# Fitting an antibody to a charged and greasy patch on a DUF806 protein

This site on a DUF806 family protein mixes acidic side chains, which cost energy to strip of water, with hydrophobic ones, which favor burial. A binder has to accommodate both within a small patch of helices and loops.

Target sequence: MIDVQEDLFDRLYFFAQDELGFDTYDSLPRDGTKYPFVEIAETDLVSADLKNAYSGAITQTINVWGDQDMRFLIGKMMNQLCVNRINSDHYTFNLKNIQKRILLDSSVPNTRLFHGILTLEFNYTKGRI

Starting antibody Fv: VH: QVQLVQSGAEVKKPGASVKVSCKASGYTFTDYFINWMRQAPGQGLEWMGWINPAFGLTKYADKFQGRVTFTLDTSISTAYMELSRLRSDDTAVYYCARSLYANSEFDYWGQGTLVTVSS VL: DVVMTQSPLSLPVTLGQPASISCRSSQSLLQRFGYTLLHWYLQKPGQSPQLLIYKVSNRASGVPDRFSGSGSGTDFTLKISRVEAEDVGVYYCMQQLDQISTFGQGTKLEIK

Folding the sequences together gives this model.
């Protein structure tokens, strides 16, 4: 049985990288990485059904980074990442809630960045297996 | 019927640019990526990159970065590939092909466009 | 960059006999979830390439069942159970690791 947090993380990583064509990372990349890029960040189990190990609620945070000219572009990227349904062999994830924020980030010296923060909450149930 | 129809053969001198068109029909143009490949005479296939018609986002193979530009005219469902500062070793047949995703198979290909670079 | 190496580069085959083409990658093509983005194309004489097999083993629409693909990791094989005259051409494998597509050198299949 694959862990539900691992399965959601991996499915969103594949979706961002291989379907949408975004430069996608599982942690912040090294300095010099070209913008824009996507970071598949924290996966948090919100609730699990104690009598049904295959159902519950789970949250994925996704960061989208762009340079000072890319606010519109990262907004579009965040919208594309809002996938309504994910089917894996083990789980079906249905999108329940979306939280989106775009912040100006000054943590890199002499550089202004846009930081998109996307939080997706899914309900999950048993998949095919 | 899905079709990708490319522009005709071109003869160019070294240092010039060439722009090859790829007109799509039989499907919703913005649902698929357009990939560009080339094949030098007697040689194998070489991927040059893709463009996403829904975003205009592009990816170029490192070898072509700085010399190739992909563009679109969505009103006529057409993709373009422009290669600049041509050299004799750019002589090749250039192909467009579509893919549903950034990283997926190329299910339909254009007929190819021969570009000859000679002095 | 991932290097794709095909063997043989030239494959003369008697009509009705089986054929087998190998494709090896310089690194594993296994991505997350066990998906492997390895595809096969046929370029018939004077034609554009056409898709034969996608994701290692799935036949494209209209491809006869005498074509099959297999393999994992770094080693992949295209098999033709009974070669027909229409199968003549150059066969290419292609990989898509790290959003970069790379073709093998090609295998020219000819009828003896």
């Amino acid at each position: 049985m694959i862990d539900v947090q691992e399965d959601l993380f991996d499915r969103l990583y594949f979706f961002a990288q291989d379907e949408l064509g975004f430069d996608t990372y599982d942690s912040l990349p090294r300095d010099g990485t070209k913008y824009p890029f996507v970071e598949i960040a924290e996966t948090d189990l919100v609730s699990a059904d104690l009598k049904n190990a295959y159902s519950g609620a789970i949250t994925q945070t996704i960061n989208v980074w762009g340079d000072q000219d890319m606010r519109f572009l990262i907004g579009k990227m965040m919208n594309q990442l809002c996938v309504n349904r994910i089917n894996s062999d083990h789980y079906t994830f249905n999108l329940k809630n979306i939280q989106k924020r775009i912040l100006l980030d000054s943590s890199v010296p002499n550089t202004r960045l846009f930081h998109g923060i996307l939080t997706l909450e899914f309900n999950y149930t048993k998949g095919r297996i | 019927q899905v079709q990708l129809v490319q522009s005709g053969a071109e003869v160019k001198k070294p240092g010039a640019s060439v722009k090859v068109s790829c007109k799509a029909s039989g499907y919703t143009f913005t649902d698929y990526f357009i990939n560009w490949m080339r094949q030098a005479p007697g040689q194998g296939l070489e991927w040059m990159g893709w463009i996403n018609p829904a975003f205009g986002l592009t990816k170029y193979a490192d070898k072509f970065q700085g010399r190739v530009t992909f563009t679109l005219d969505t009103s006529i469902s057409t993709a373009y590939m422009e290669l600049s500062r041509l050299r004799s070793d750019d002589t090749a047949v250039y192909y467009c092909a579509r893919s549903l995703y950034a990283n997926s198979e190329f299910d339909y290909w254009g007929q190819g466009t021969l570009v000859t670079v000679s002095s | 960059d991932v290097v794709m190496t095909q063997s043989p580069l030239s494959l003369p085959v008697t009509l009705g006999q089986p054929a087998s083409i190998s494709c090896r990658s310089s690194q594993s093509l296994l991505q997350r979830f066990g998906y492997t983005l390895l595809h096969w194309y046929l370029q018939k004489p004077g034609q554009s390439p056409q898709l034969l097999i996608y994701k290692v083993s799935n036949r494209a629409s209209g491809v006869p069942d005498r074509f099959s693909g297999s393999g994992s990791g770094t080693d992949f094989t295209l098999k033709i159970s009974r070669v027909e005259a229409e199968d003549v051409g150059v066969y290419y494998c292609m990989q898509q690791l790290d959003q970069i597509s790379t073709f093998g050198q090609g295998t020219k299949l000819e009828i003896k």

HC and LC mark the binder's heavy and light chains, each numbered sequentially rather than by an antibody scheme. All structures and binding effects here come from computation, not from measurement. Each step makes one replacement in the parent sequence, meaning the best design so far, and is compared with it.

## Step 1: HC W50L

What happens when leucine takes the place of this CDR-H2 tryptophan? Computed binding goes down, so the parent sequence stays. HC Trp50 lies against target Gly21, whereas leucine makes no lasting contact. Glycine has no side chain, and reaching its backbone probably takes something as broad as the indole ring. A new hydrogen bond from the HC Ala54 backbone to target Lys76 does not make up the difference.

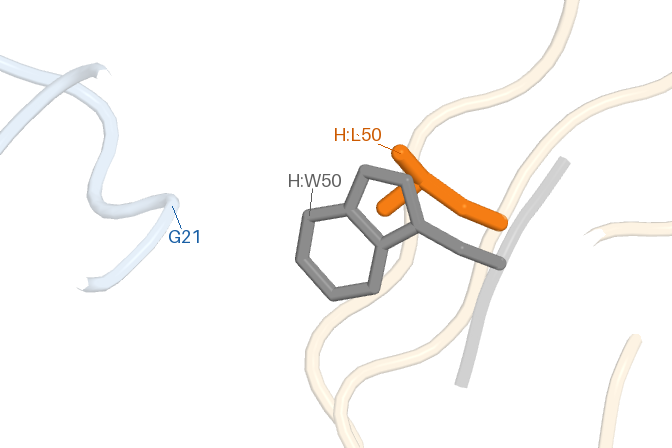
HC W50L beside target Gly21, with the old side chain in gray, the new one in orange and the target in blue. The close-ups each come from a single predicted structure, whose polar contacts are dashed; the text counts only contacts that most of the models share.

## Step 2: HC N52V

How does valine compare with asparagine in the same loop? Computed binding is about level, and asparagine stays. HC Asn52 only grazes target Leu20, and valine has no consistent contact, so there seems to be little to lose here in this parent sequence.

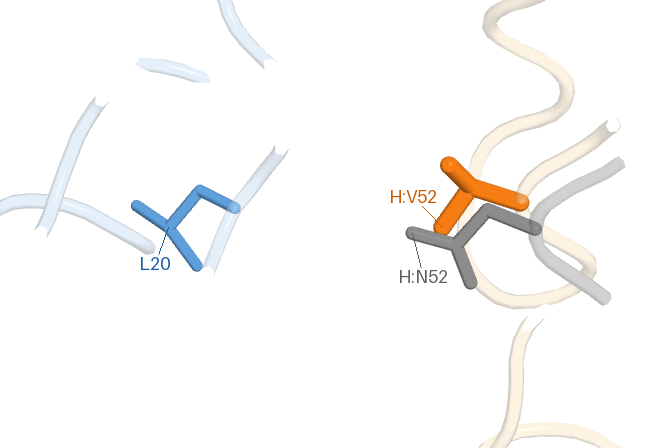
HC N52V near target Leu20.

## Step 3: HC A102M

What does methionine do in place of this CDR-H3 alanine? It sends computed binding sharply down and is rejected. The backbone of HC Ala102 hydrogen-bonds to the backbones of target Asp18 and Glu19. The variant cannot be placed reliably on the target, so its contacts are unknown. Main chains this close together may leave no room for a long side chain.

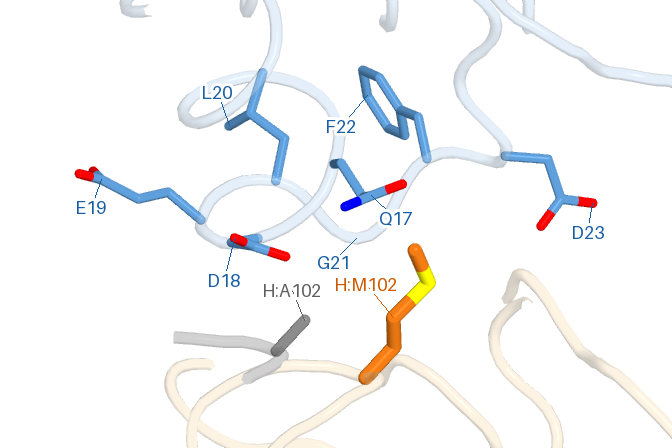
HC A102M with the target stretch from Gln17 to Asp23.

## Step 4: HC L57E

What follows when a CDR-H2 leucine becomes glutamate? Computed binding goes far down, and leucine is retained. HC Leu57 rests on target Phe22, while the variant yields no trustworthy binding geometry. A carboxylate is a poor partner for a hydrophobic ring, and burying one on an acidic patch is probably costly.

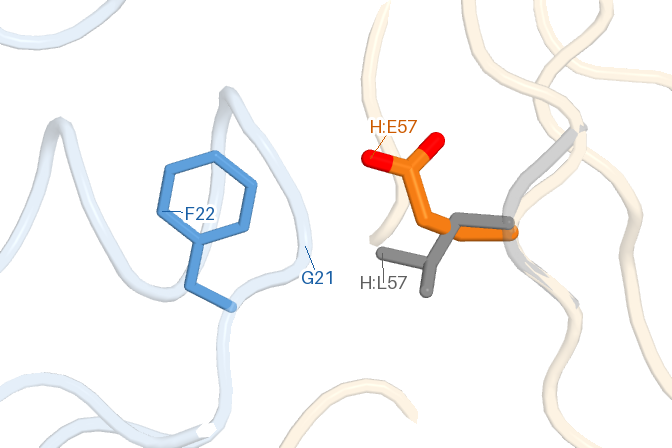
HC L57E laid onto the earlier design's pose, with target Gly21 and Phe22.

## Step 5: LC F33D

How does the design respond to aspartate instead of this CDR-L1 phenylalanine? Computed binding hardly moves, and the parent sequence stands. LC Phe33 touches target Asp10, Arg11 and Phe14. Aspartate still meets Phe14 and makes a backbone hydrogen bond to Arg11, but sits near the like charge of target Asp18. Meanwhile, LC Gln31 gains packing with Phe14 and a hydrogen bond to Asp18. The gains and losses may roughly cancel.

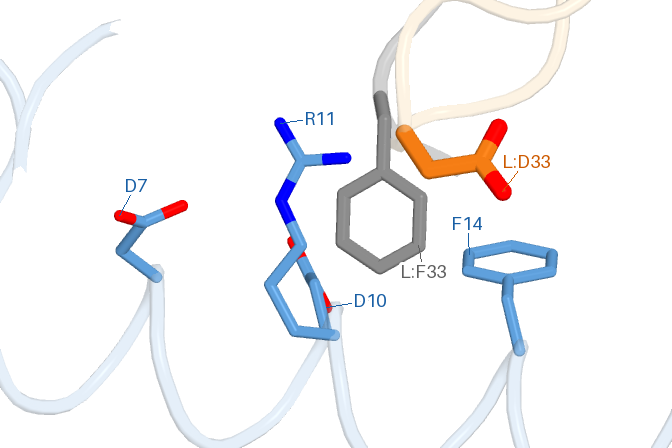
LC F33D with target Asp7, Asp10, Arg11 and Phe14.

## Step 6: LC L37Y

What comes of exchanging a CDR-L1 leucine for tyrosine? Computed binding goes up, and L37Y enters the parent sequence. LC Leu37 makes no persistent contact, but tyrosine reaches target Phe14. The larger aromatic side chain plausibly fills space that leucine leaves open. Farther away, the HC Ala54 backbone gains a hydrogen bond to target Lys76, and HC Leu57 meets target Pro36.

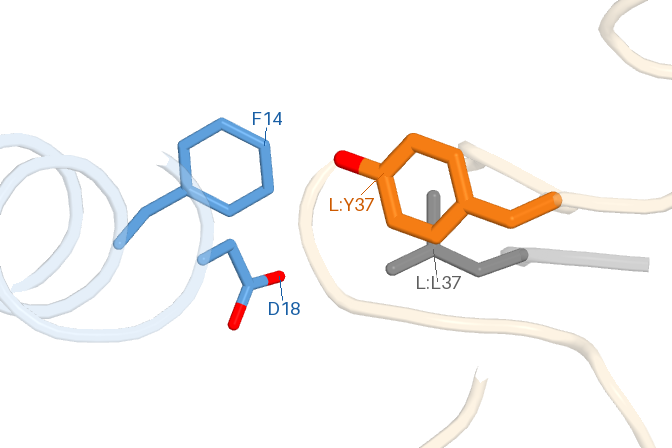
LC L37Y with target Phe14 and Asp18.

## Step 7: HC F55I

How does isoleucine fare against phenylalanine in CDR-H2? With F55I, computed binding goes up, and the replacement is carried forward. In the parent sequence, HC Phe55 nestles among target Phe22, Leu73, Lys76, Met77 and Gln80. Isoleucine keeps these neighbors apart from Met77.

Elsewhere, HC Asn52 gains a hydrogen bond to target Gln80, and LC Tyr37 now touches and hydrogen-bonds to target Asp18. The backbone bonds from HC Ala54 to target Lys76 and from HC Ala102 to Asp18 disappear. A smaller hydrophobic side chain may let the whole interface settle differently.

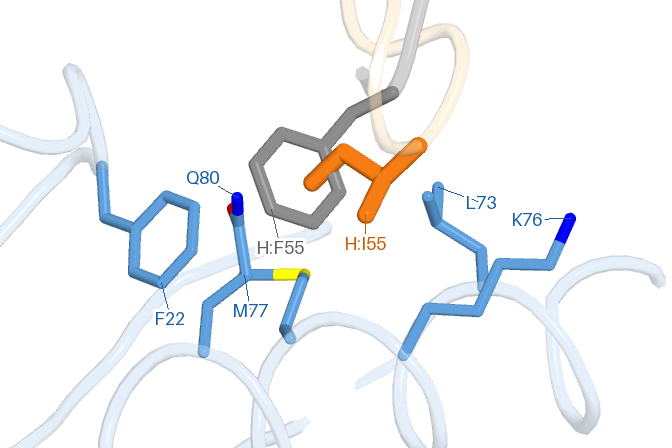
HC F55I among target Phe22, Leu73, Lys76, Met77 and Gln80.

## Step 8: LC Y35F

Does removing the hydroxyl from this CDR-L1 tyrosine matter? Computed binding holds steady, and tyrosine remains. Either ring leans on target Phe14, which suggests that the hydroxyl adds little.

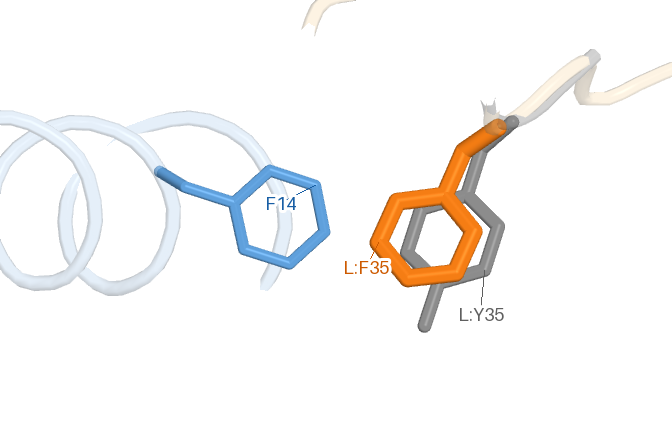
LC Y35F beside target Phe14.

## Step 9: HC K59H

What is the effect of histidine in place of a CDR-H2 lysine? It leaves computed binding about the same and is not adopted. HC Lys59 forms a salt bridge with target Asp23, while histidine finds no regular partner. The bridge may be worth little, as is common when water competes for surface charges.

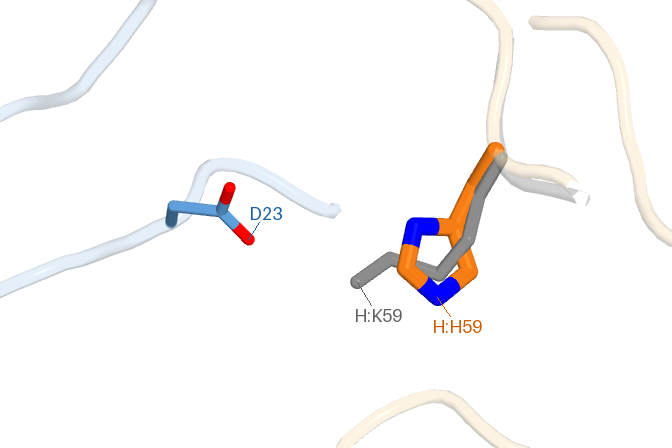
HC K59H near target Asp23.

## Step 10: HC P53V

What happens when the CDR-H2 proline becomes valine? Computed binding goes up, so P53V joins the parent sequence. Neither residue is in sustained contact with the target, but neighboring HC Asn52 gains a hydrogen bond to the backbone of target Leu20. The effect is probably indirect: removing proline's ring constraint may let the loop position that asparagine better.

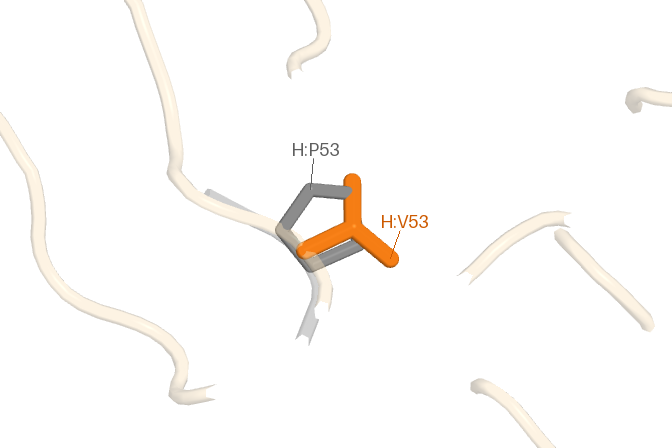
HC P53V, with no target residue close enough to be drawn.

## Step 11: LC Y37F

How does phenylalanine compare with the tyrosine introduced in CDR-L1? There is no clear change in computed binding, and tyrosine stays. LC Tyr37 touches and hydrogen-bonds to target Asp18. Phenylalanine contacts target Phe14 instead, while HC Asn103 picks up a hydrogen bond to Asp18. Together with step 6, this suggests that the advantage over leucine comes mainly from the ring.

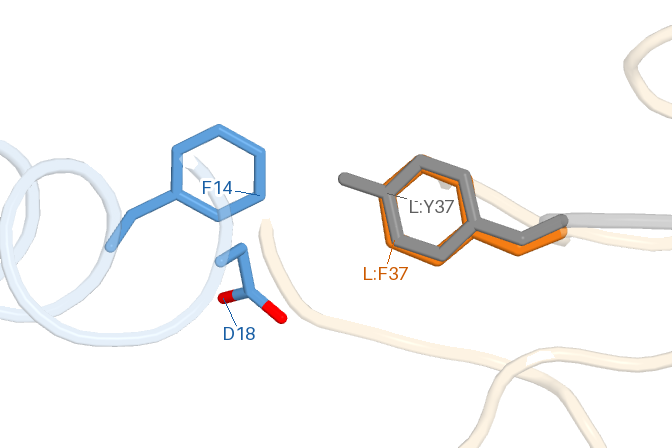
LC Y37F with target Phe14 and Asp18.

## Step 12: HC N103P

What does proline do in place of this CDR-H3 asparagine? Computed binding goes down steeply, and the replacement is discarded. HC Asn103 sits against target Asp18, with a hydrogen bond between their backbones. Proline keeps the packing but loses the bond, plausibly because it has no backbone NH and restricts the loop's shape. Hydrogen bonds from LC Tyr37 to Asp18 and from LC Gln99 to the target Phe22 backbone also vanish.

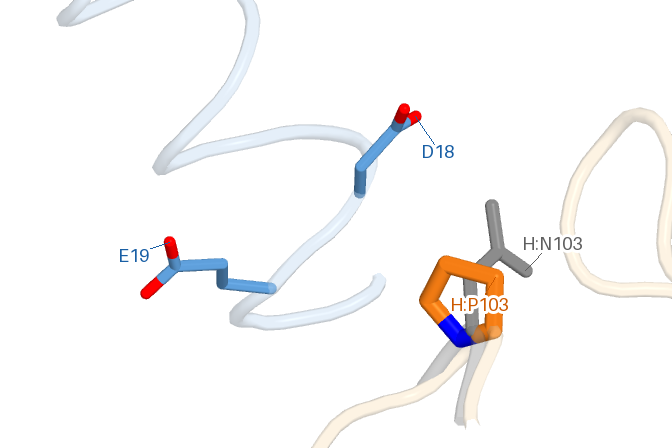
HC N103P with target Asp18 and Glu19.

## Step 13: HC F33W

What comes of enlarging a CDR-H1 phenylalanine to tryptophan? The larger ring takes computed binding down, so phenylalanine is kept. Both residues lie against target Leu20, but with tryptophan, HC Asn52 loses its hydrogen bond to that leucine's backbone. The extra bulk may disturb the arrangement that appears in step 10.

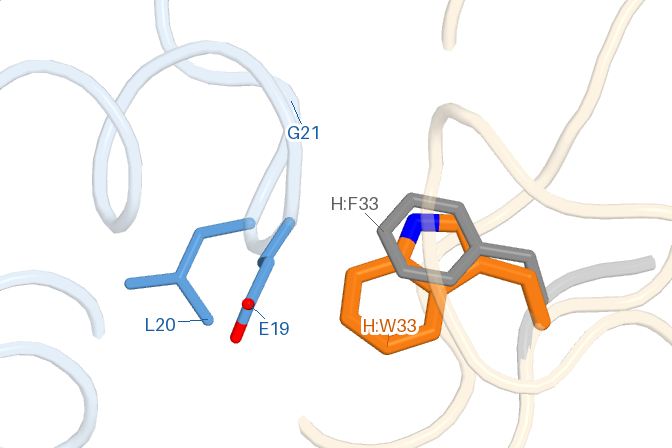
HC F33W with target Glu19, Leu20 and Gly21.

## Step 14: LC R32Y

How does tyrosine fare in place of this CDR-L1 arginine? Computed binding is essentially unchanged, and arginine remains. LC Arg32 forms a salt bridge with target Asp10 and touches target Tyr13. Tyrosine gives up the bridge but contacts both Tyr13 and target Phe14, and HC Asn103 gains a hydrogen bond to target Asp18. These additions may offset the lost charge pair.

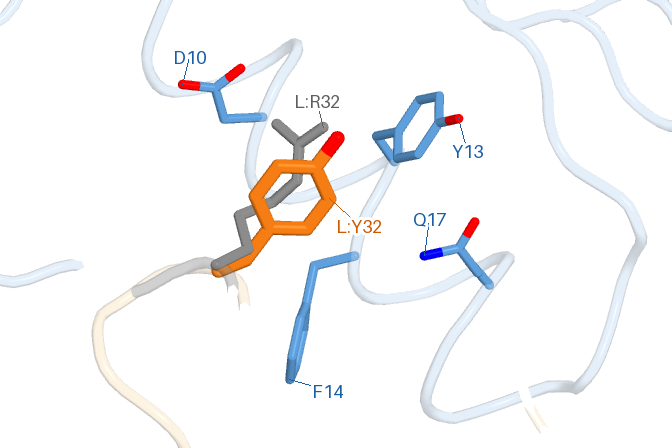
LC R32Y with target Asp10, Tyr13, Phe14 and Gln17.

## Step 15: LC Q99M

What follows when a CDR-L3 glutamine becomes methionine? Computed binding stays roughly where it is, and the parent sequence is kept. LC Gln99 hydrogen-bonds to the backbones of target Gln17 and Phe22 and rests on target Gly21. Methionine offers only packing, against Gln17 and Gly21. Its similar length and easier burial may compensate for the missing bonds.

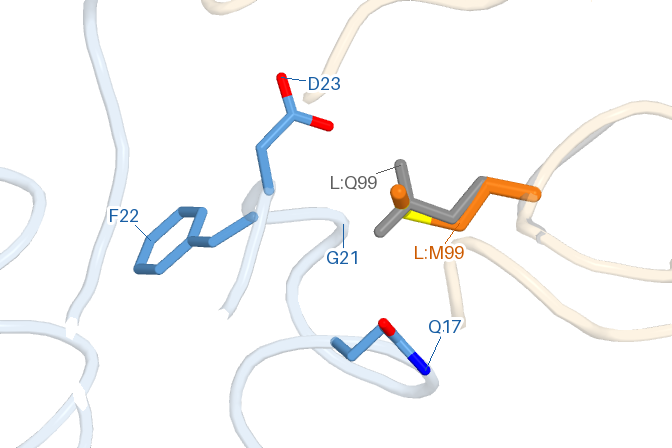
LC Q99M with target Gln17, Gly21, Phe22 and Asp23.

## The design with LC L37Y, HC F55I and HC P53V

The best design combines these three replacements. Its computed binding is far above that of the start, and its interface is predicted with confidence.

Final sequence: VH: QVQLVQSGAEVKKPGASVKVSCKASGYTFTDYFINWMRQAPGQGLEWMGWINVAIGLTKYADKFQGRVTFTLDTSISTAYMELSRLRSDDTAVYYCARSLYANSEFDYWGQGTLVTVSS VL: DVVMTQSPLSLPVTLGQPASISCRSSQSLLQRFGYTYLHWYLQKPGQSPQLLIYKVSNRASGVPDRFSGSGSGTDFTLKISRVEAEDVGVYYCMQQLDQISTFGQGTKLEIK

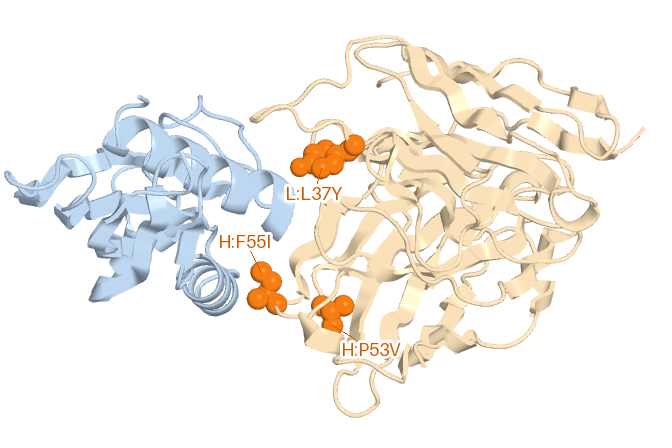
The whole final complex, with the target in pale blue, the binder in pale orange, and LC L37Y, HC F55I and HC P53V as orange spheres.

## What this target wants from a binder

The predictions favor a close fit along target Asp18 to Phe22. In CDR-H3, that means backbone pairing through a small residue such as HC Ala102 and a non-proline such as HC Asn103. Around them, HC Phe33 covers target Leu20, the broad ring of HC Trp50 covers target Gly21, and the aliphatic HC Ile55 and Leu57 meet target Phe22. Valine is preferred to proline at HC position 53, perhaps because it helps HC Asn52 reach the target backbone.

In the light chain, the predictions favor an aromatic ring at position 37, near target Phe14 and Asp18, with the hydroxyl optional there and at LC position 35. LC Arg32, Phe33 and Gln99 and HC Lys59 each tolerate the replacement tried, so neither salt bridge appears essential on its own.

For predicted binding, the changes to avoid all lie in the heavy chain: a long side chain at 102, proline at 103, negative charge at 57, a smaller side chain at 50 and a larger ring at 33.